Interviewer: What surface does this nanobody cover on its target, a GntR family transcriptional regulator from Pseudomonadota?

The target sequence is: MSIQPDAFRIHDVRRYPLCLFDPAQVHPGYAAQWETEMEALLAAGQPFTVAYVELDPAEPHEDRKQRGLWLKHNKARLGRLCKAQISVEPDAGRRAEADRQGQLAARAFGIPHEAVATLEEAVALTRRLTRPLPARPADAYDMRGWENIS

The starting nanobody is: QVQLQESGGGLVQAGGSLRLSCTTSGFDSSWDALSWFRQAPGEEREFVGAIRGRDDSTDYADSVKGRFTISRDNAKNTFYLQMNSLKTEDTAVYYCAKRDVILTRRDPSRYYYWGQGTQVTVSS

Co-folded model of the target and the binder:
């Protein structure tokens, strides 16, 4: 199932598999659309990441609660496909704080967290975390030969 | 590598118009917020306006709202500042600046990439 960018408002998916959270879309009731988009990412069946840039949200309490419940209920699916939540913080102090908070959340929800300084670092990290294994014989050296040697 | 280069500055009479350009390279402008700032001699750098790359929404300082317009041309990797009804207090060096985010900010300390600036002088 492919990603349909027109269905995404909360997340900017133009650089999929990196999905960039857009804080300008945070308003009361946004969690419903957020859930729909997360379900679409999971239904696509491909590894992805979610990035947050200089996040300083005044998130409505009910939306935070709704998202938390959804995350709890979908922890196993996310653990398979969401390879990281990425904080992009150019300021070193803010980046260190995002890393501390993200590590706490990673332990609670089982999704790895990474903190980086730039969006291009987040793109590079996403490529690394979502890179498929080498295709069988056309793209990789012969593993049967390796096994015979060892 | 990110690079920003302003052009289009000059001398203009009050009430006139001028269009500044900011040519960009080394980043995907569809993700970025790009802002214009200005600095008069002896003053701190002042926010003029911003455009966010995702949806072209704009924000303007009250002192220029209704007179200045920011737009972009993704095919040319160029952002524009159209300045109309210019006043002598608009005299300054104008800078374009970018962040690695799609959210705009008015605080110049939140911007990490800057052009060299272009002088705009408005004579009475």
């Amino acid at each position: 199932m492919s990603i349909q960018p027109d269905a995404f408002r909360i997340h900017d998916v133009r650089r999929y598999p990196l999905c960039l959270f857009d804080p300008a879309q945070v308003h009361p009731g946004y969690a419903a659309q957020w859930e729909t988009e997360m379900e679409a990412l999971l239904a696509a069946g491909q590894p992805f990441t979610v990035a947050y840039v200089e996040l300083d949200p005044a998130e409505p309490h009910e939306d935070r609660k709704q998202r938390g419940l959804w995350l709890k209920h979908n922890k196993a699916r996310l653990g398979r496909l969401c390879k990281a939540q990425i904080s992009v913080e150019p300021d070193a102090g803010r980046r260190a704080e995002a890393d501390r908070q993200g590590q706490l959340a990673a332990r609670a929800f089982g999704i790895p967290h990474e903190a980086v300084a730039t969006l291009e670092e987040a793109v590079a990290l996403t490529r690394r975390l979502t890179r498929p294994l080498p295709a069988r014989p056309a793209d990789a050296y012969d593993m049967r030969g390796w096994e015979n040697i060892s | 590598q990110v690079q920003l280069q302003e052009s289009g500055g000059g001398l203009v009479q009050a009430g006139g118009s001028l269009r500044l350009s900011c040519t960009t390279s080394g980043f995907d402008s569809s993700w970025d917020a790009l802002s214009w700032f200005r600095q008069a001699p002896g003053e701190e750098r002042e926010f003029v306006g911003a455009i966010r790359g995702r949806d072209d929404s704009t924000d303007y300082a009250d002192s220029v709202k209704g007179r200045f317009t920011i737009s972009r041309d993704n095919a040319k990797n160029t952002f524009y500042l159209q300045m109309n009804s210019l006043k002598t207090e608009d005299t300054a060096v104008y800078y374009c600046a970018k962040r690695d985010v799609i959210l705009t900010r008015r605080d110049p300390s939140r911007y990490y990439y800057w052009g060299q600036g272009t002088q705009v002088t408005v004579s009475s």

Designer: It covers a hydrophobic patch bordered by charges. Target L18, L20 and V53 lie on strands and L119 and V123 on a helix, while loops supply acidic D12, D22 and E54 and basic R14 and R15. Numbering runs sequentially along each chain, without an antibody scheme. All structures and binding changes here are computed, and none is confirmed by measurement.

Interviewer: True or false: S30Y/I102L strengthens binding.

Designer: True, predicted binding improves, and this candidate becomes the parent sequence. In CDR1, S30 makes a backbone hydrogen bond with target R14, whereas tyrosine rests against that arginine, offering a broad aromatic surface. In CDR3, leucine keeps isoleucine's contacts with target L20 and D22. Either edit could supply the gain.

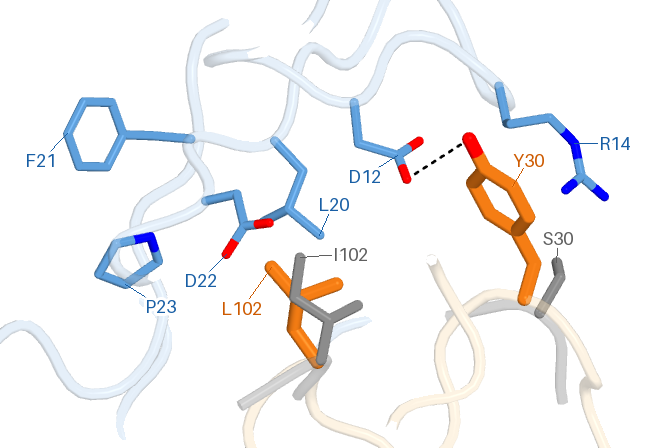
S30Y/I102L is shown with old side chains gray, new ones orange, and target residues, including R14, L20 and D22, blue. Throughout, dashed lines are the polar contacts of just the one model drawn; only those that persist from model to model count as bonds in the text.

Interviewer: How does A33T/L103I alter the interaction?

Designer: The modelled interaction is diminished, so the parent sequence stays. CDR1 position 33 has no lasting target contact as either residue, and CDR3 position 103 meets target P23 either way. Both edits add branching near the backbone, which may strain the loops, but the contacts give no clear explanation. Binder R105 also loses a salt bridge to target E54.

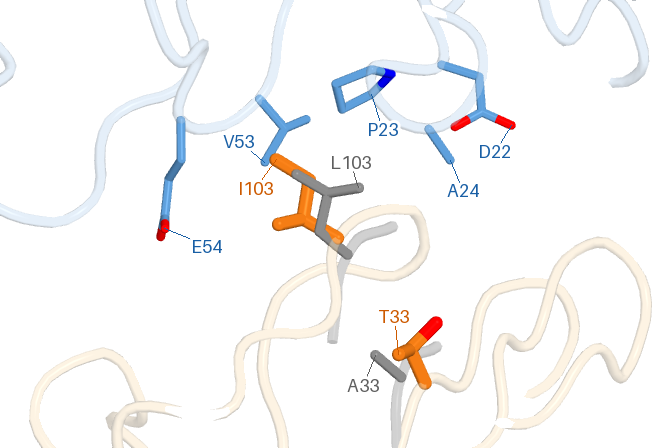
A33T/L103I is shown with target D22, P23, A24, V53 and E54.

Interviewer: Does T104L retain less affinity than the parent sequence?

Designer: Yes, far less is predicted, and the edit is dropped. T104 in CDR3 has no steady partner on the target, yet with leucine the binder cannot be placed reliably. Lost contacts do not explain this; perhaps the small, polar threonine supports the loop's shape.

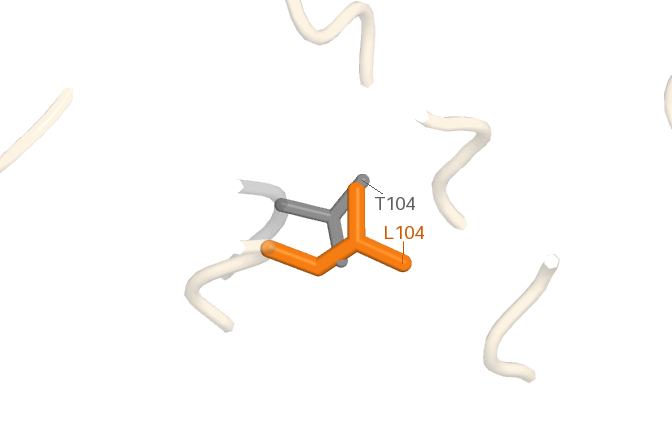
T104L is shown with no target residue near enough to draw.

Interviewer: Is Y112D a gain, a loss or neutral for binding?

Designer: A large predicted loss. In the parent sequence, this CDR3 tyrosine hydrogen-bonds to target E54 and lies against P90. The candidate has no dependable bound arrangement, but aspartate plausibly removes the ring's packing and brings negative charge toward an acidic residue.

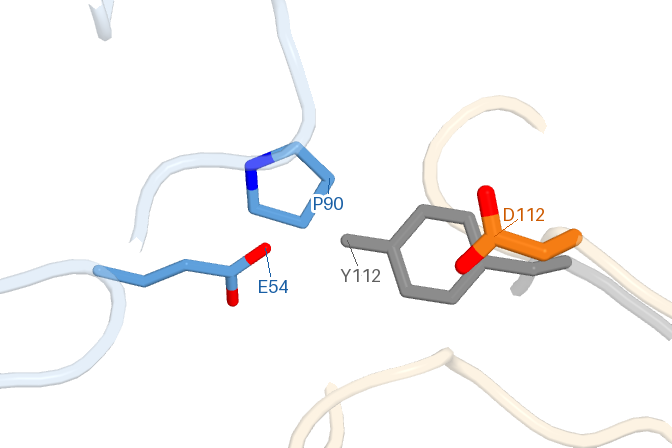
Y112D is laid onto the parent sequence's pose beside target E54 and P90.

Interviewer: What does R54Q/R105L do to affinity?

Designer: It sharply reduces predicted affinity and leaves the binder's placement uncertain. Binder R54 in CDR2 forms salt bridges with target D12 and D22 and hydrogen bonds to the backbone of R9 and H11. Binder R105 in CDR3 pairs with target E54. Neither replacement is charged, a likely cause, though their shares cannot be separated.

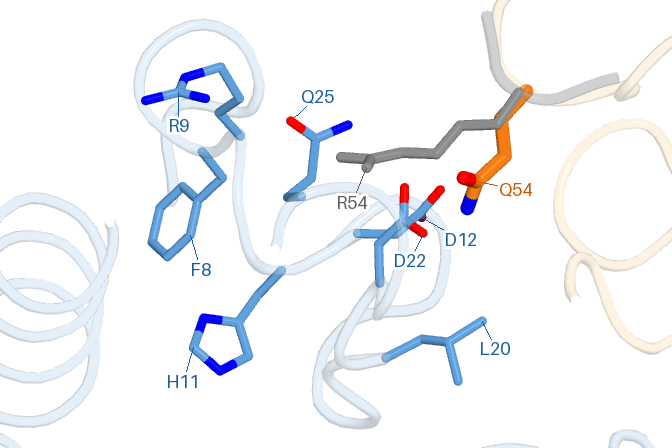
R54Q is laid onto the parent sequence's pose near target R9, H11, D12 and D22.

Interviewer: True or false: R52E/R99S strengthens binding.

Designer: False; binding is expected to get much weaker, and no convincing complex emerges. R52 in CDR2 ordinarily pairs with target D22, and R99 in CDR3 with target E54. Reversing one charge and removing the other probably spoils the match to these acidic loops.

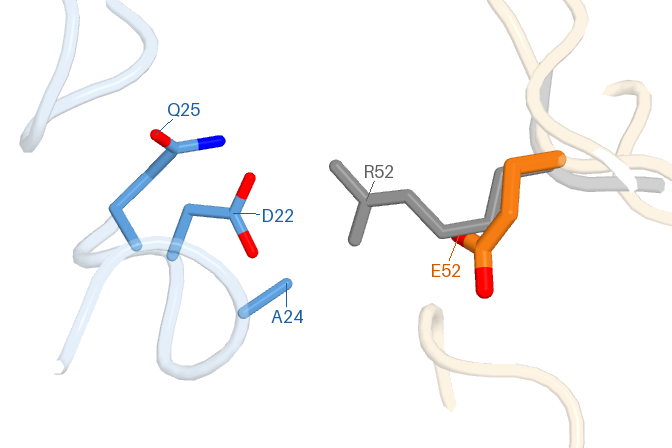
R52E is laid onto the parent sequence's pose near target D22, A24 and Q25.

Interviewer: How does D100R/R105T change the interaction?

Designer: It is greatly diminished in the prediction, with no settled binding position. In CDR3, D100 only grazes target L119, while R105 has a salt bridge to target E54 that threonine cannot make. Either edit may be responsible, but making the loop more positive overall is apparently not enough.

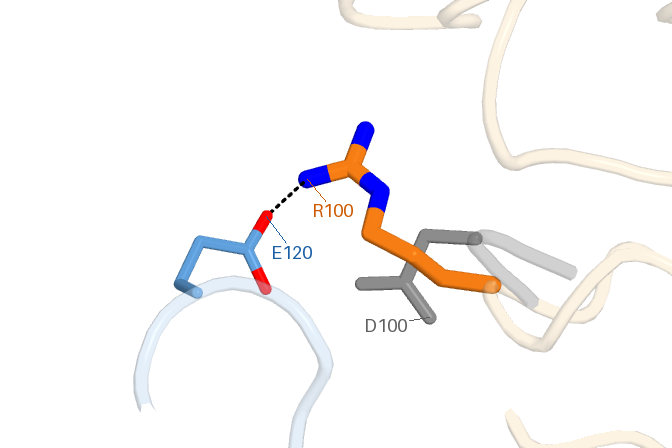
D100R is shown with target E120.

Interviewer: Does R110M hold less affinity than the parent sequence?

Designer: Yes, its computed affinity is lower. R110 in CDR3 forms a salt bridge with target E54 but also sits near the positive target R94. Methionine removes both charge interactions and merely brushes E54, which suggests that the attraction is worth more than the repulsion costs.

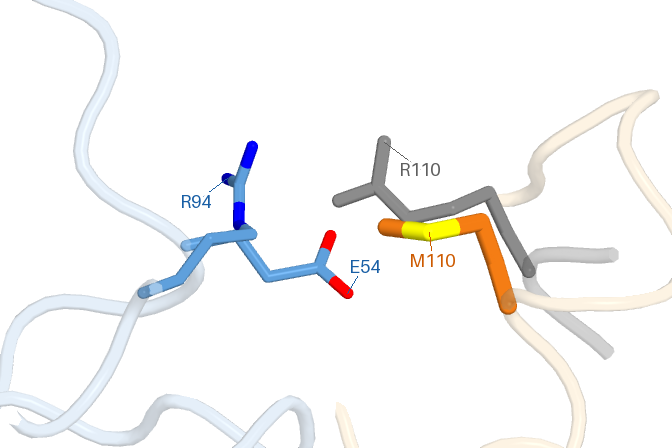
R110M is shown with target E54 and R94.

Interviewer: Label D55N/L103H as gain, loss or neutral.

Designer: Loss, predicted to be large, with no trustworthy bound structure. D55 in CDR2 has no persistent target contact, while binder L103 sits against target P23. A more polar histidine may suit proline's hydrocarbon ring less well, although an effect of D55N on its own loop is also possible.

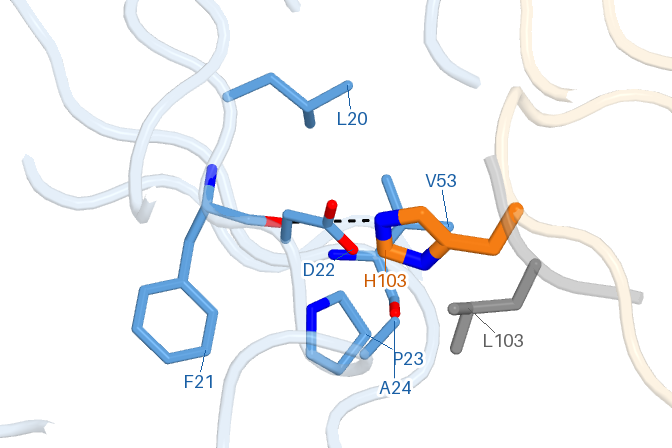
L103H is shown with target residues including L20, D22, P23 and V53.

Interviewer: What happens to affinity with R105T/R110I?

Designer: Predicted affinity falls steeply, so the parent sequence still carries only S30Y/I102L. Both CDR3 arginines pair with target E54, and neither replacement can form a salt bridge. The candidate's placement is unresolved, but less positive charge around E54 is a reasonable explanation.

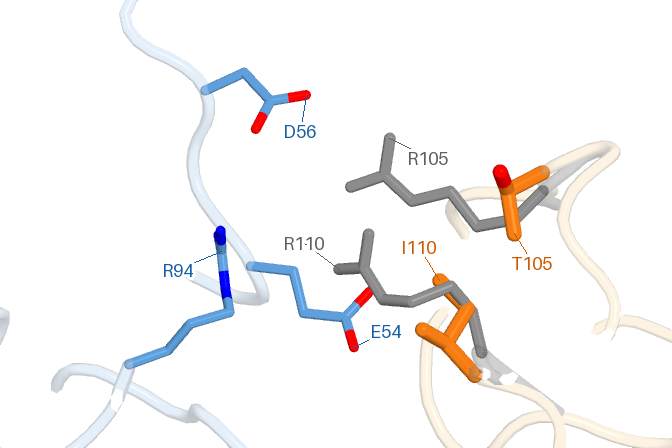
R105T/R110I is laid onto the parent sequence's pose near target E54, D56 and R94.

Interviewer: True or false: V101A strengthens binding.

Designer: True, predicted binding improves greatly, and V101A joins the parent sequence. Alanine keeps this CDR3 position against target V53 with less bulk. Elsewhere, binder R54 gains a hydrogen bond to the backbone of target F8, while binder R105 loses its salt bridge to target E54. The smaller side chain may let the nanobody settle better, and that particular bridge appears dispensable here.

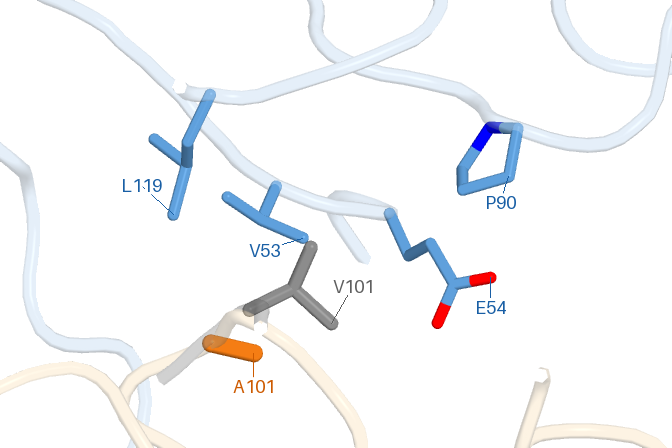
V101A is shown with target V53, E54, P90 and L119.

Interviewer: State how R105T/Y112D alters the interaction.

Designer: The modelled interaction is much diminished. Binder R105 now only skims target E54 and D56, while Y112 hydrogen-bonds to E54 and lies against both it and target P90. Neither replacement keeps a steady contact. New contacts from binder Y30 to target R14 and R15, and from binder L102 to target D12, do not appear to compensate.

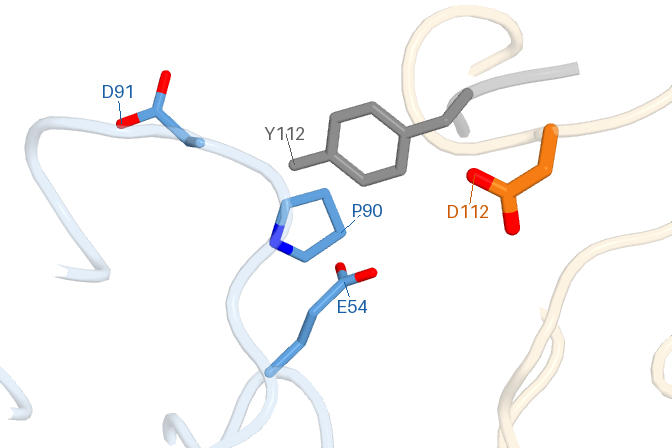
Y112D is shown with target E54, P90 and D91.

Interviewer: With A101 in place, does T104L retain less affinity than the parent sequence?

Designer: Yes, it is again predicted to retain far less. Neither residue at 104 steadily touches the target. However, binder W31 loses contact with target V123, and binder R54 comes near the like-charged target R14. The effect therefore seems indirect, perhaps a change in how the nanobody sits.

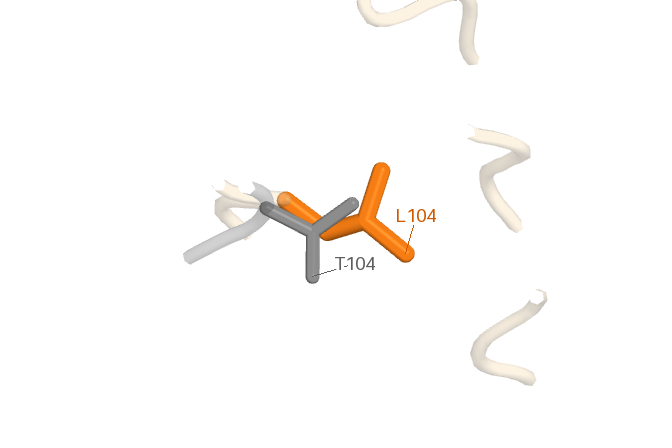
T104L is shown without target residues, since none lies close enough.

Interviewer: Is R105S a gain, a loss or neutral?

Designer: A large computed loss. Serine gives up arginine's light contact with target E54 and D56, and binder Y112 loses its hydrogen bond to E54. Even without a salt bridge, arginine may provide useful charge near these acids or help organize its neighbours.

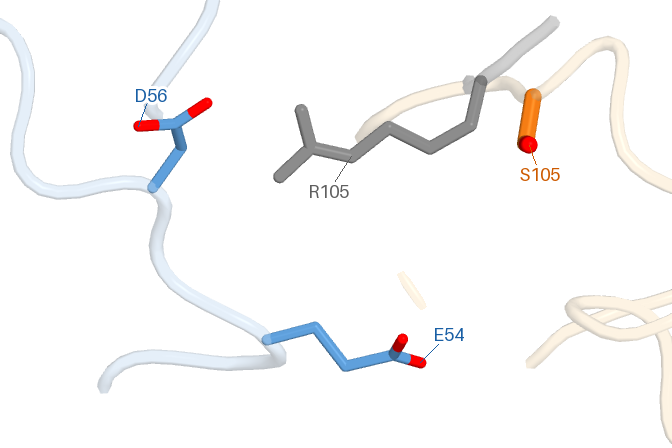
R105S is shown with target E54 and D56.

Interviewer: What does T104L/Y112D do to affinity?

Designer: It greatly reduces expected affinity. Binder position 104 stays out of steady contact, and aspartate loses tyrosine's hold on target E54 and P90. Binder R105 regains its bridge to E54, and binder R110 no longer sits close to target R94, but these apparent benefits do not rescue the candidate.

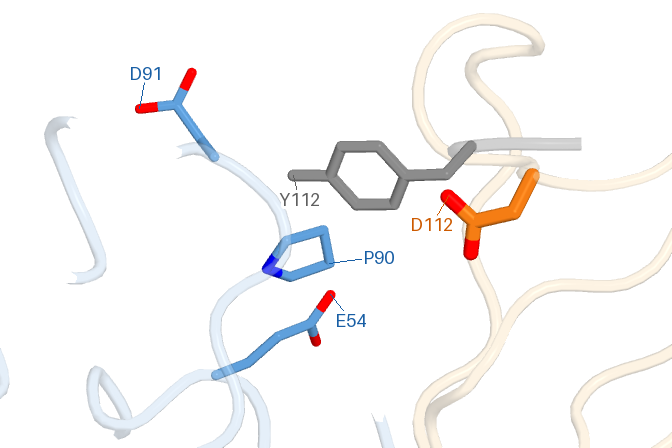
Y112D is shown alongside target E54, P90 and D91.

Interviewer: True or false: A33T/A101V strengthens binding.

Designer: False; predicted binding gets far weaker, and the parent sequence stays. Binder T33 has no steady contact, while valine touches target E54 as well as V53. Binder Y30 gains contact with target R15, but binder R54 loses its bond to target F8. This fits a preference for alanine at 101, although A33T may contribute.

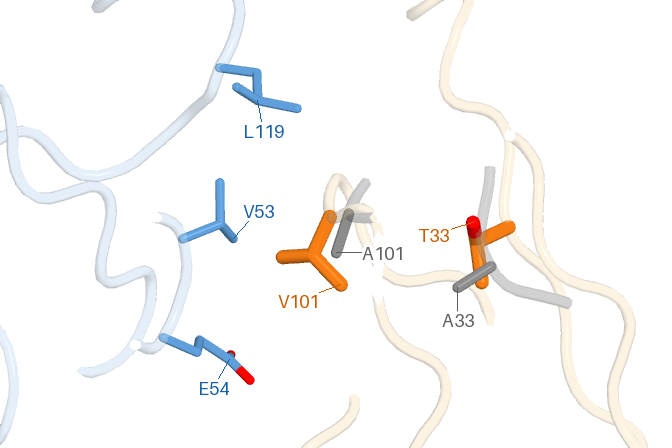
A33T/A101V is shown with target V53, E54 and L119.

Interviewer: Which design comes out best overall?

Designer: S30Y/V101A/I102L, which is predicted to bind far better than the starting nanobody, with moderate confidence in its modelled interface.

Its sequence is: QVQLQESGGGLVQAGGSLRLSCTTSGFDSYWDALSWFRQAPGEEREFVGAIRGRDDSTDYADSVKGRFTISRDNAKNTFYLQMNSLKTEDTAVYYCAKRDALLTRRDPSRYYYWGQGTQVTVSS

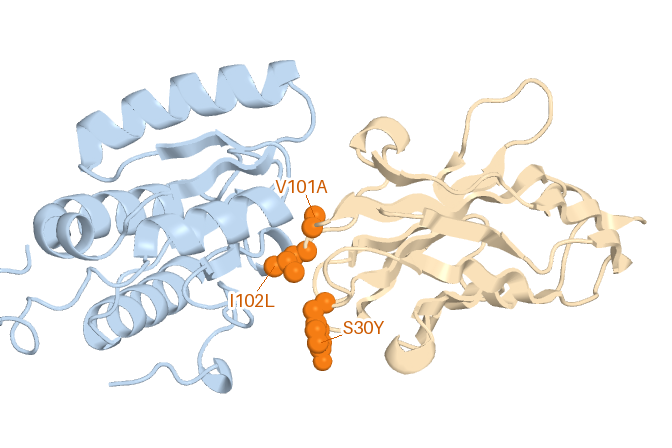
The whole final complex is shown with the target pale blue, the binder pale orange and the S30Y/V101A/I102L side chains as orange spheres.

Interviewer: What does this target want from a binder?

Designer: The predictions favor arginines facing its acidic loops: binder R52 at target D22, R54 at target D12 and D22, and R99, R105 and R110 around target E54. Single edits support R105 and R110, while the others change only in pairs. Tyrosine at binder 112 adds a hydrogen bond to target E54 and a ring against P90.

For packing, they favor a small alanine at binder 101 against target V53, and leucines at 102 and 103 against target L20 and P23, though the leucine evidence comes from paired edits. In CDR1, Y30 covers target R14 and shares its credit with L102. Binder W31 spans the hydrophobic patch, F27 meets target R15, E120 and V123, and D28 pairs with target R14 and R15, although no edit tests those three.

The predictions argue against removing those arginines, putting aspartate at binder 112, restoring valine at 101, or placing leucine at 104, where threonine seems to matter even without a steady target contact.